# Designing a minibinder for a DUF3168 protein

The target is a DUF3168 domain-containing protein from Rhodospirillales.

Target sequence: MILLSPVIERLRGIKNAAGGKLAHLVEGSIAYAAATKAGAALGDGPNFYVLPLGDLPEPAKAEGGPQVVMSQFQVQVFQRLHGSVQGFTKEAELVDLENRILGSLLGWRPETWLGPLSLARAGLSDFKDQELWWGMAFQTRYLLQPKS

Starting binder sequence: SEKEKIKKKLLKRLIRILKEKGYSKKQIKKLVKRVKKLFAQGIIELALLILRQVIKGLEAGFESISDEGRLIWII

Predicted starting complex, target first:
Amino acid sequence: MILLSPVIERLRGIKNAAGGKLAHLVEGSIAYAAATKAGAALGDGPNFYVLPLGDLPEPAKAEGGPQVVMSQFQVQVFQRLHGSVQGFTKEAELVDLENRILGSLLGWRPETWLGPLSLARAGLSDFKDQELWWGMAFQTRYLLQPKS
Amino acid sequence: SEKEKIKKKLLKRLIRILKEKGYSKKQIKKLVKRVKKLFAQGIIELALLILRQVIKGLEAGFESISDEGRLIWII
Repeated sequence: MILLSPVIERLRGIKNAAGGKLAHLVEGSIAYAAATKAGAALGDGPNFYVLPLGDLPEPAKAEGGPQVVMSQFQVQVFQRLHGSVQGFTKEAELVDLENRILGSLLGWRPETWLGPLSLARAGLSDFKDQELWWGMAFQTRYLLQPKS
Repeated sequence: SEKEKIKKKLLKRLIRILKEKGYSKKQIKKLVKRVKKLFAQGIIELALLILRQVIKGLEAGFESISDEGRLIWII
């Protein structure tokens, strides 16, 4: 499993068009569990939650040789929808939010031994009344090497 | 209007997909009610975007629905 704290730190550094921070919050799995409980106070967002999705090793090509491991994580985005105003303005804000996250993470290597990040999946994760949850799953690869 | 025609077409497609996947009548009604509430609350372009994404996730097999009509993202 890879460390996700570098991803959290990088996401906290993304700027919006006005030069301020893009995200209101960037947190991990513990904060996400609290945020999804009934009655949670989420504010307006955008809030980013970085969640591990697990590792998938490939068999070694040679006995005793290294294995390629695919590691995935999700950027789970919360955004409150305010219930008036022009739809394509709100749509454009979601598109801009996604594009800024992609611009920060695509091709970036969180550690020198990791492959560059690529997008595995993006889409609607949930919606409820005025609350939108958008998911963006990223992947990277590393070699799992046996010792001598 | 053109957007109202698109909404009706997408809702029919959503219901067909949910029936084909074997969801109960109660589950289908709950999800459709939640989708219709988005359209009633105002921003038709955003509501259409969300409806398209619900359909896309179900068709691709990336989403299911709970007993309460909520989306569950299958990883």

All structures and binding effects described here are predicted by computation, not measured.

## The surface around target F127 and L81

Candidate 1. Binder L31 rests on target F127, binder R70 forms a salt bridge with target D126, and binder W73 lies against target Q74, R121, S125 and G135. What does L31M+R70E+W73F do?

Result: It scores far below the start, which remains the working design. No reliable binding arrangement is predicted. Placing glutamate near target D126 and shrinking the aromatic ring are both plausible costs, but their effects cannot be separated.

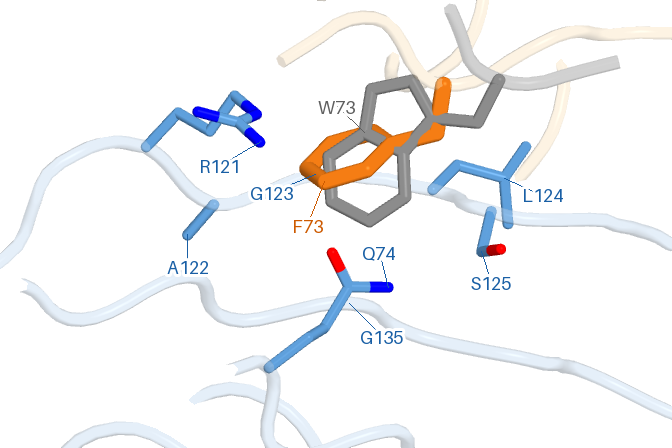
W73F beside target Q74, R121 and S125, with the old side chain gray, the new one orange and target residues blue. Only one of the repeated predictions is pictured each time, with dashes for its possible hydrogen bonds; a bond that most other predictions lack is treated as absent in the text.

Candidate 2. On the binder's second helix, L38 also leans on target F127. How does L38I compare?

Result: The two score about level, and leucine stays. Isoleucine still meets target F127, so the branching of this nonpolar side chain seems to matter little.

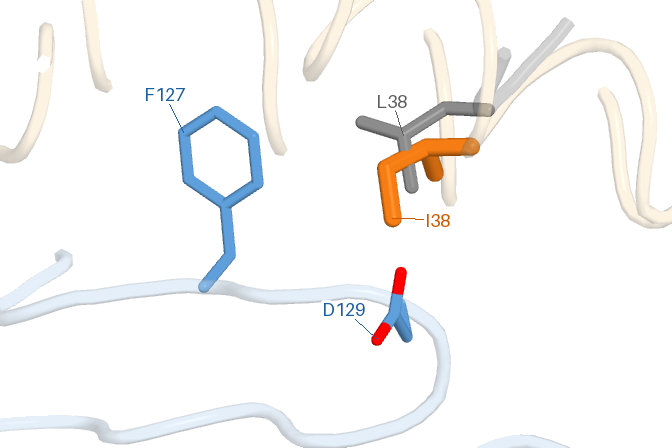
L38I near target F127 and D129.

Candidate 3. L46, on the binder's third helix, touches target L81. What follows from L46M?

Result: This candidate scores above the working design and replaces it. Methionine keeps target L81 and also reaches T89 and K90, probably because its longer, flexible chain fits this loop better. Elsewhere, binder I43 gains contact with target L81 and binder L71 with target S125, although binder E45 now sits near the like charge of target E91.

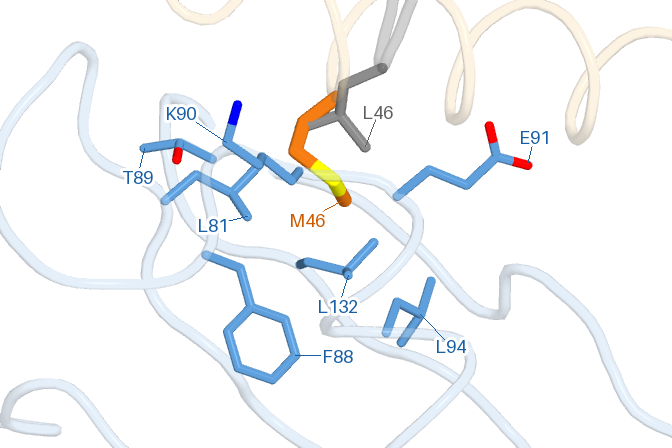
L46M among target L81, T89, K90 and E91.

## The target's strands and neighboring loops

Candidate 4. E63, on the binder's first strand, only grazes target L124 and S125. How does the charge reversal E63K fare?

Result: It scores below the working design and is dropped. Lysine forms a hydrogen bond to the backbone of target L124, but binder W73 loses its own bond to that backbone and its contact with target Q74. The new bond may come at the expense of a well-seated tryptophan.

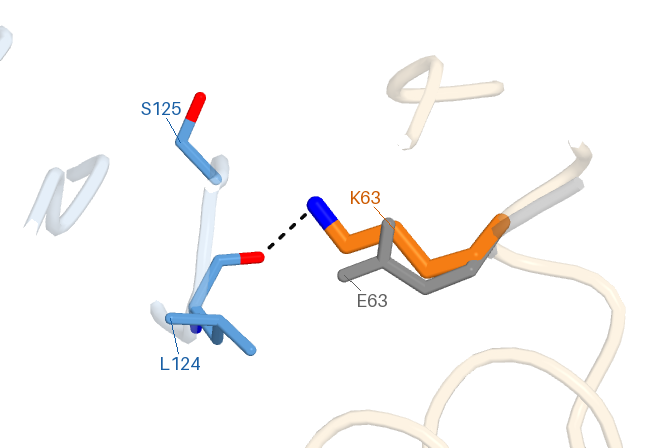
E63K next to target L124 and S125.

Candidate 5. Binder E45 lies against the similarly charged target E91, binder F62 rests on target R121, and binder E63 skims target L124 and S125. Where does E45R+F62L+E63D land?

Result: It scores far below the working design and is set aside. Binder R45 hardly reaches target E91 and forms no salt bridge, binder L62 only brushes target R121, and binder D63 has no lasting contact. Despite some gains elsewhere, binder W73 comes away from target Q74 and R121. Poorer packing around that arginine may explain the drop.

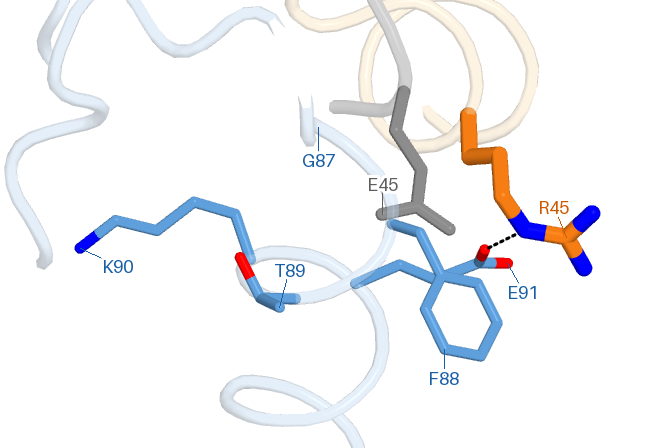
E45R beside the target stretch from G87 to E91.

Candidate 6. Binder K37 forms a salt bridge with target D129, and binder E45 adjoins target E91. L71, on the binder's second strand, lies along target L124 through F127. What happens with K37I+E45Q+L71S?

Result: The candidate scores far below the working design, which stands. The prediction cannot place the binder with confidence. Small, polar serine probably cannot replace leucine's packing, though the other mutations may contribute.

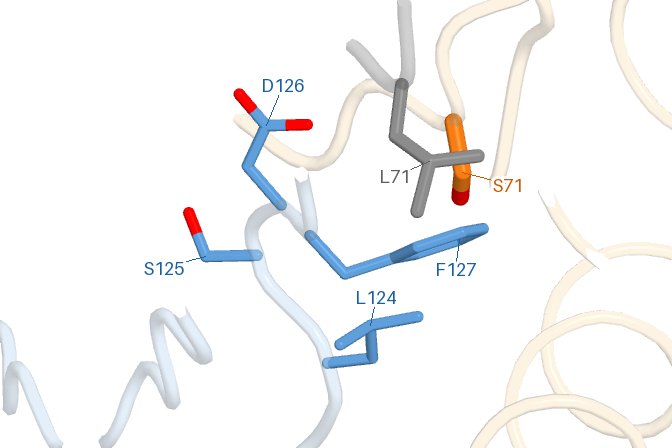
L71S alongside target L124, S125, D126 and F127.

Candidate 7. Binder loop residue I43 touches target L81 and G83, binder E45 meets target E91, and binder I74 makes a backbone hydrogen bond to target R121. How does I43F+E45S+I74R score?

Result: Below the working design, so none of the mutations is kept. Phenylalanine adds target H82 and Q130, while binder Q41 loses its contact with Q130. Serine only skims target F88 and E91, and arginine retains the backbone bond. These contacts do not clearly explain the decline.

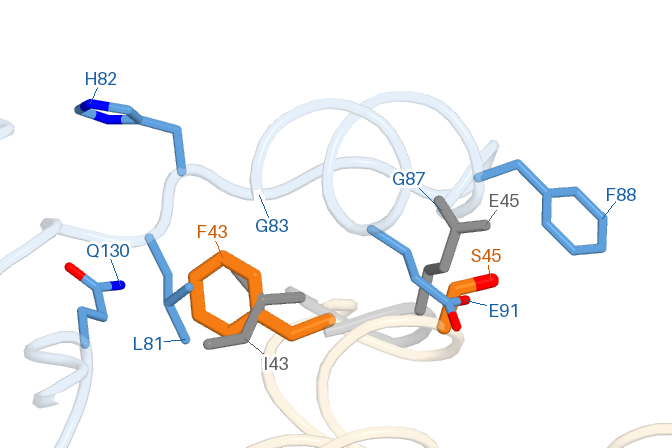
I43F+E45S near target L81, H82, G83, E91 and Q130.

Candidate 8. Binder L38 sits against target F127. What is the effect of trimming it with L38A?

Result: The score is essentially unchanged, and leucine is retained. Alanine leaves target F127 and just brushes D129. Binder K37 and Q41 settle against target D129, which may offset the packing lost here and at binder I43 and I50.

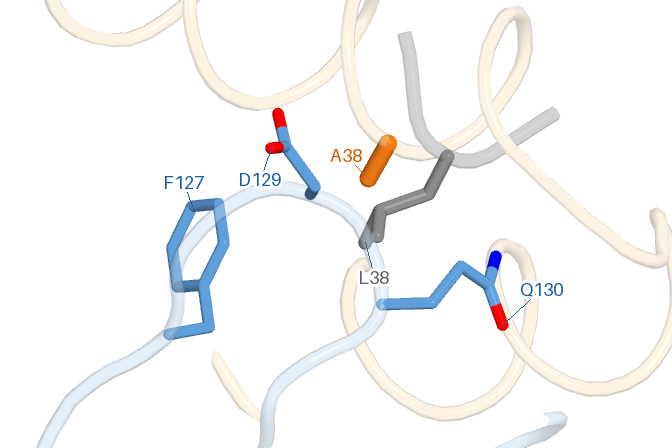
L38A with target F127, D129 and Q130.

Candidate 9. Binder M46 nestles against target L81, T89 and K90. What does M46K bring?

Result: It scores far below the working design, so methionine stays. No dependable complex emerges. Lysine is also long and flexible, so its charge is the likely problem, placed beside nonpolar L81 and positive K90 of the target.

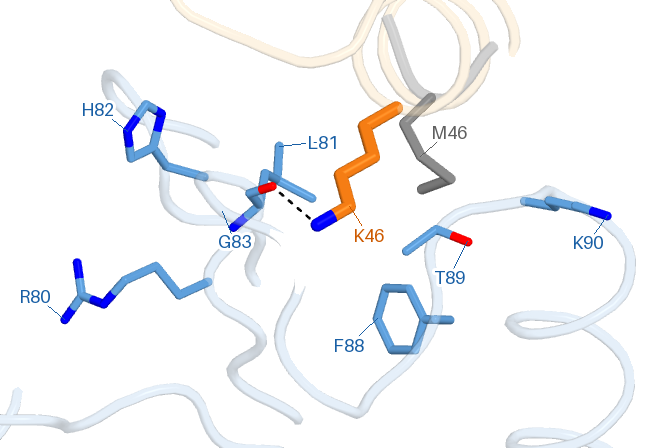
M46K amid target R80, L81, T89 and K90.

## The face spanning target W134 and R121

Candidate 10. L49, on the binder's third helix, touches target E91. Binder F62 lies on target R121, which the binder's terminal I75 scarcely reaches. How does L49F+F62H+I75V compare?

Result: It scores above the working design, and all three mutations carry forward. Binder F49 keeps target E91 and extends to L94 and W134. Binder H62 rests on target R121 and makes a backbone hydrogen bond to it, while binder V75 remains marginal. A larger ring filling a nonpolar patch is a plausible reason, but L49F is not tested alone.

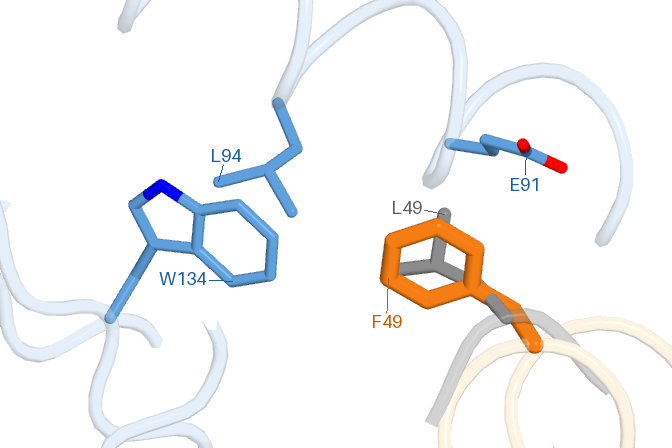
L49F facing target E91, L94 and W134.

Candidate 11. E2 and K7, on the binder's first helix, have no lasting contact with the target, and binder E63 now grazes target R121 and L124. What comes of E2K+K7M+E63L?

Result: Scoring above the working design, this candidate takes its place. Binder K2 and M7 stay out of the interface, while L63 settles on target S125. Binder W73 gains target M136, binder V75 gains target L53, and binder H62 trades its backbone bond to target R121 for a side-chain one. Uncharged leucine may help this region seat closely, although the helix mutations could also matter.

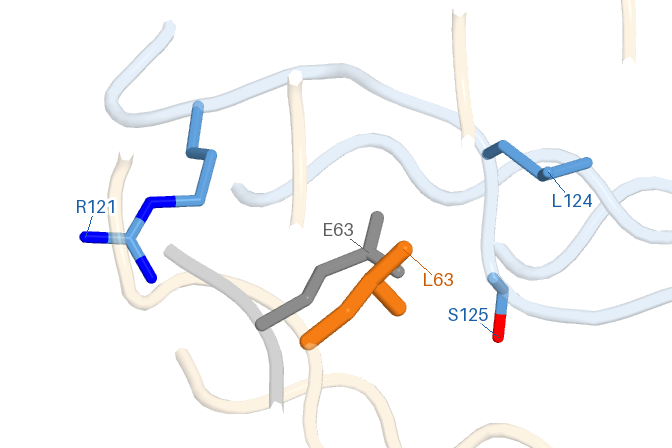
E63L near target R121, L124 and S125.

Candidate 12. Q53, on the binder's third helix, lies against target L124 and W134. How does Q53E fare?

Result: It scores on a par with the working design and is not adopted. Glutamate keeps both contacts, suggesting that shape counts for more than the amide group here.

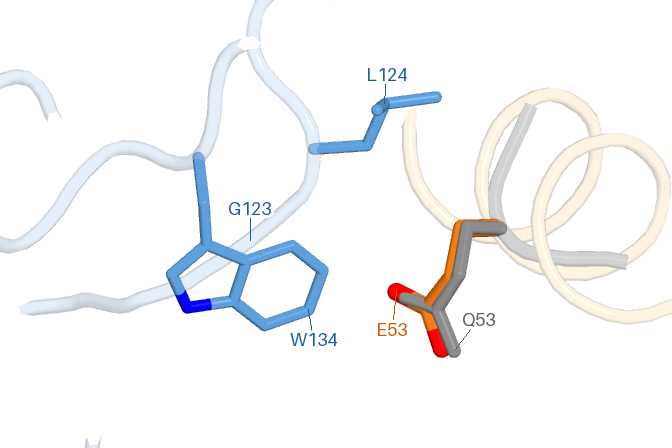
Q53E beside target G123, L124 and W134.

Candidate 13. Binder V54 touches target F127, while binder K56 and S66 make no persistent contact. What does V54I+K56E+S66N do?

Result: The score hardly moves, and the working design stands. Isoleucine adds target L124, and the other two positions remain clear of the target. Binder M46 exchanges target T89 for E91. The extra packing brings no evident net benefit in this combination.

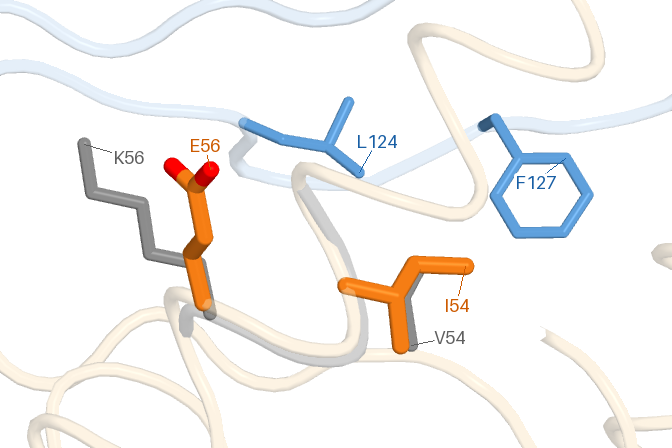
V54I+K56E with target L124 and F127.

Candidate 14. Binder I50 touches target F127 and L132, and binder H62 hydrogen-bonds to target R121. Binder W73 spreads across target Q74, R121, A122, S125 and G135 through A137. Where does I50M+H62W+W73Q land?

Result: It scores far below the working design and is discarded. Methionine adds target L124, while binder W62 touches target R121 without the hydrogen bond. Binder Q73 bonds to target Q74 and S125 but lacks the ring's broad packing. That lost coverage is a likely cause, though no single mutation is isolated.

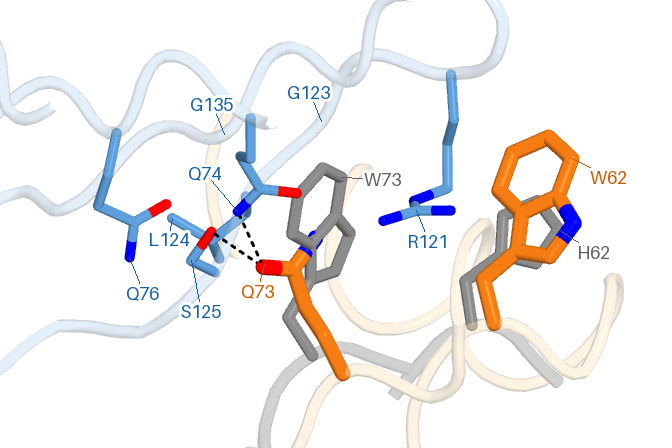
H62W+W73Q around target Q74, Q76, R121 and S125.

## The binder's second helix

Candidate 15. Binder L31 leans on target F127. What follows from L31G?

Result: This candidate scores below the working design, so leucine remains. Glycine makes no stable contact, although binder Q41 picks up target D129. Less nonpolar cover for target F127 and glycine's tendency to loosen helices could both contribute.

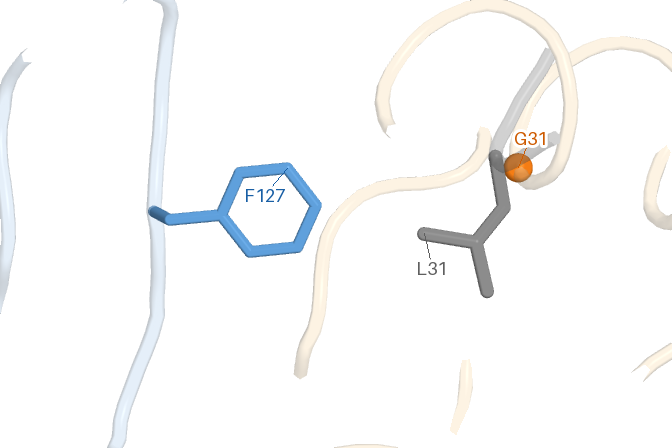
L31G opposite target F127.

Candidate 16. Binder K37 pairs with target D129 in a salt bridge. How does K37T score?

Result: About even with the working design, which is kept. Threonine only brushes target D129. The bridge appears to add little, perhaps because water competes for both charges.

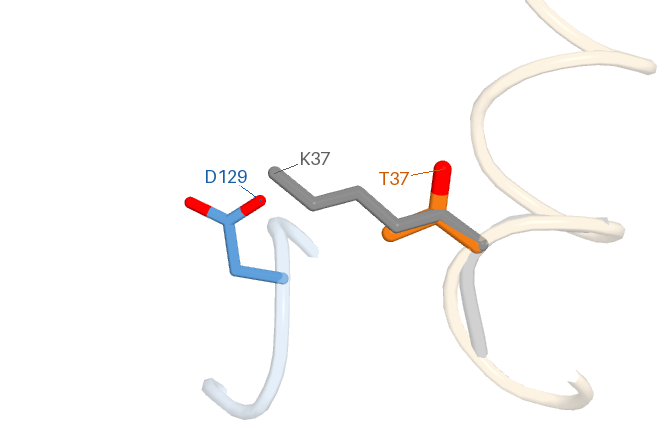
K37T next to target D129.

## The whole interface

The best design is candidate 11, which scores far above the start and has a confidently predicted interface. It carries E2K+K7M+L46M+L49F+F62H+E63L+I75V.

Final binder sequence: SKKEKIMKKLLKRLIRILKEKGYSKKQIKKLVKRVKKLFAQGIIEMALFILRQVIKGLEAGHLSISDEGRLIWIV

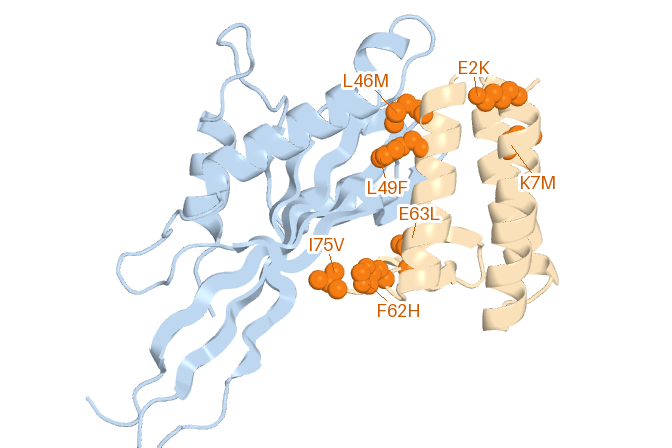
The final complex, with the target pale blue, the binder pale orange and side chains that differ from the start as orange spheres.

The predictions favor a nonpolar cradle for target F127, built from binder L31, V35, L38, I50, V54 and L71. Position 38 tolerates isoleucine or alanine, whereas glycine at 31 is costly. At binder position 46, methionine is preferred to leucine against target L81, T89 and K90, the only gain traced to a single mutation. Binder F49 against target L94 and W134, H62 at target R121, and L63 on target S125 are favored as parts of combinations.

Along the target's strands, the best-scoring design keeps the broad ring of binder W73, salt bridges from binder R34 and R70 to target D126, and backbone hydrogen bonds from binder L71 and I74. Every candidate that replaces R70, L71 or W73 scores far lower, though always with other mutations present. Binder K37T and Q53E make little difference.

For predicted binding, avoid lysine at binder positions 46 and 63, and be wary of trading broad nonpolar or aromatic packing for smaller polar side chains, even when they form new hydrogen bonds.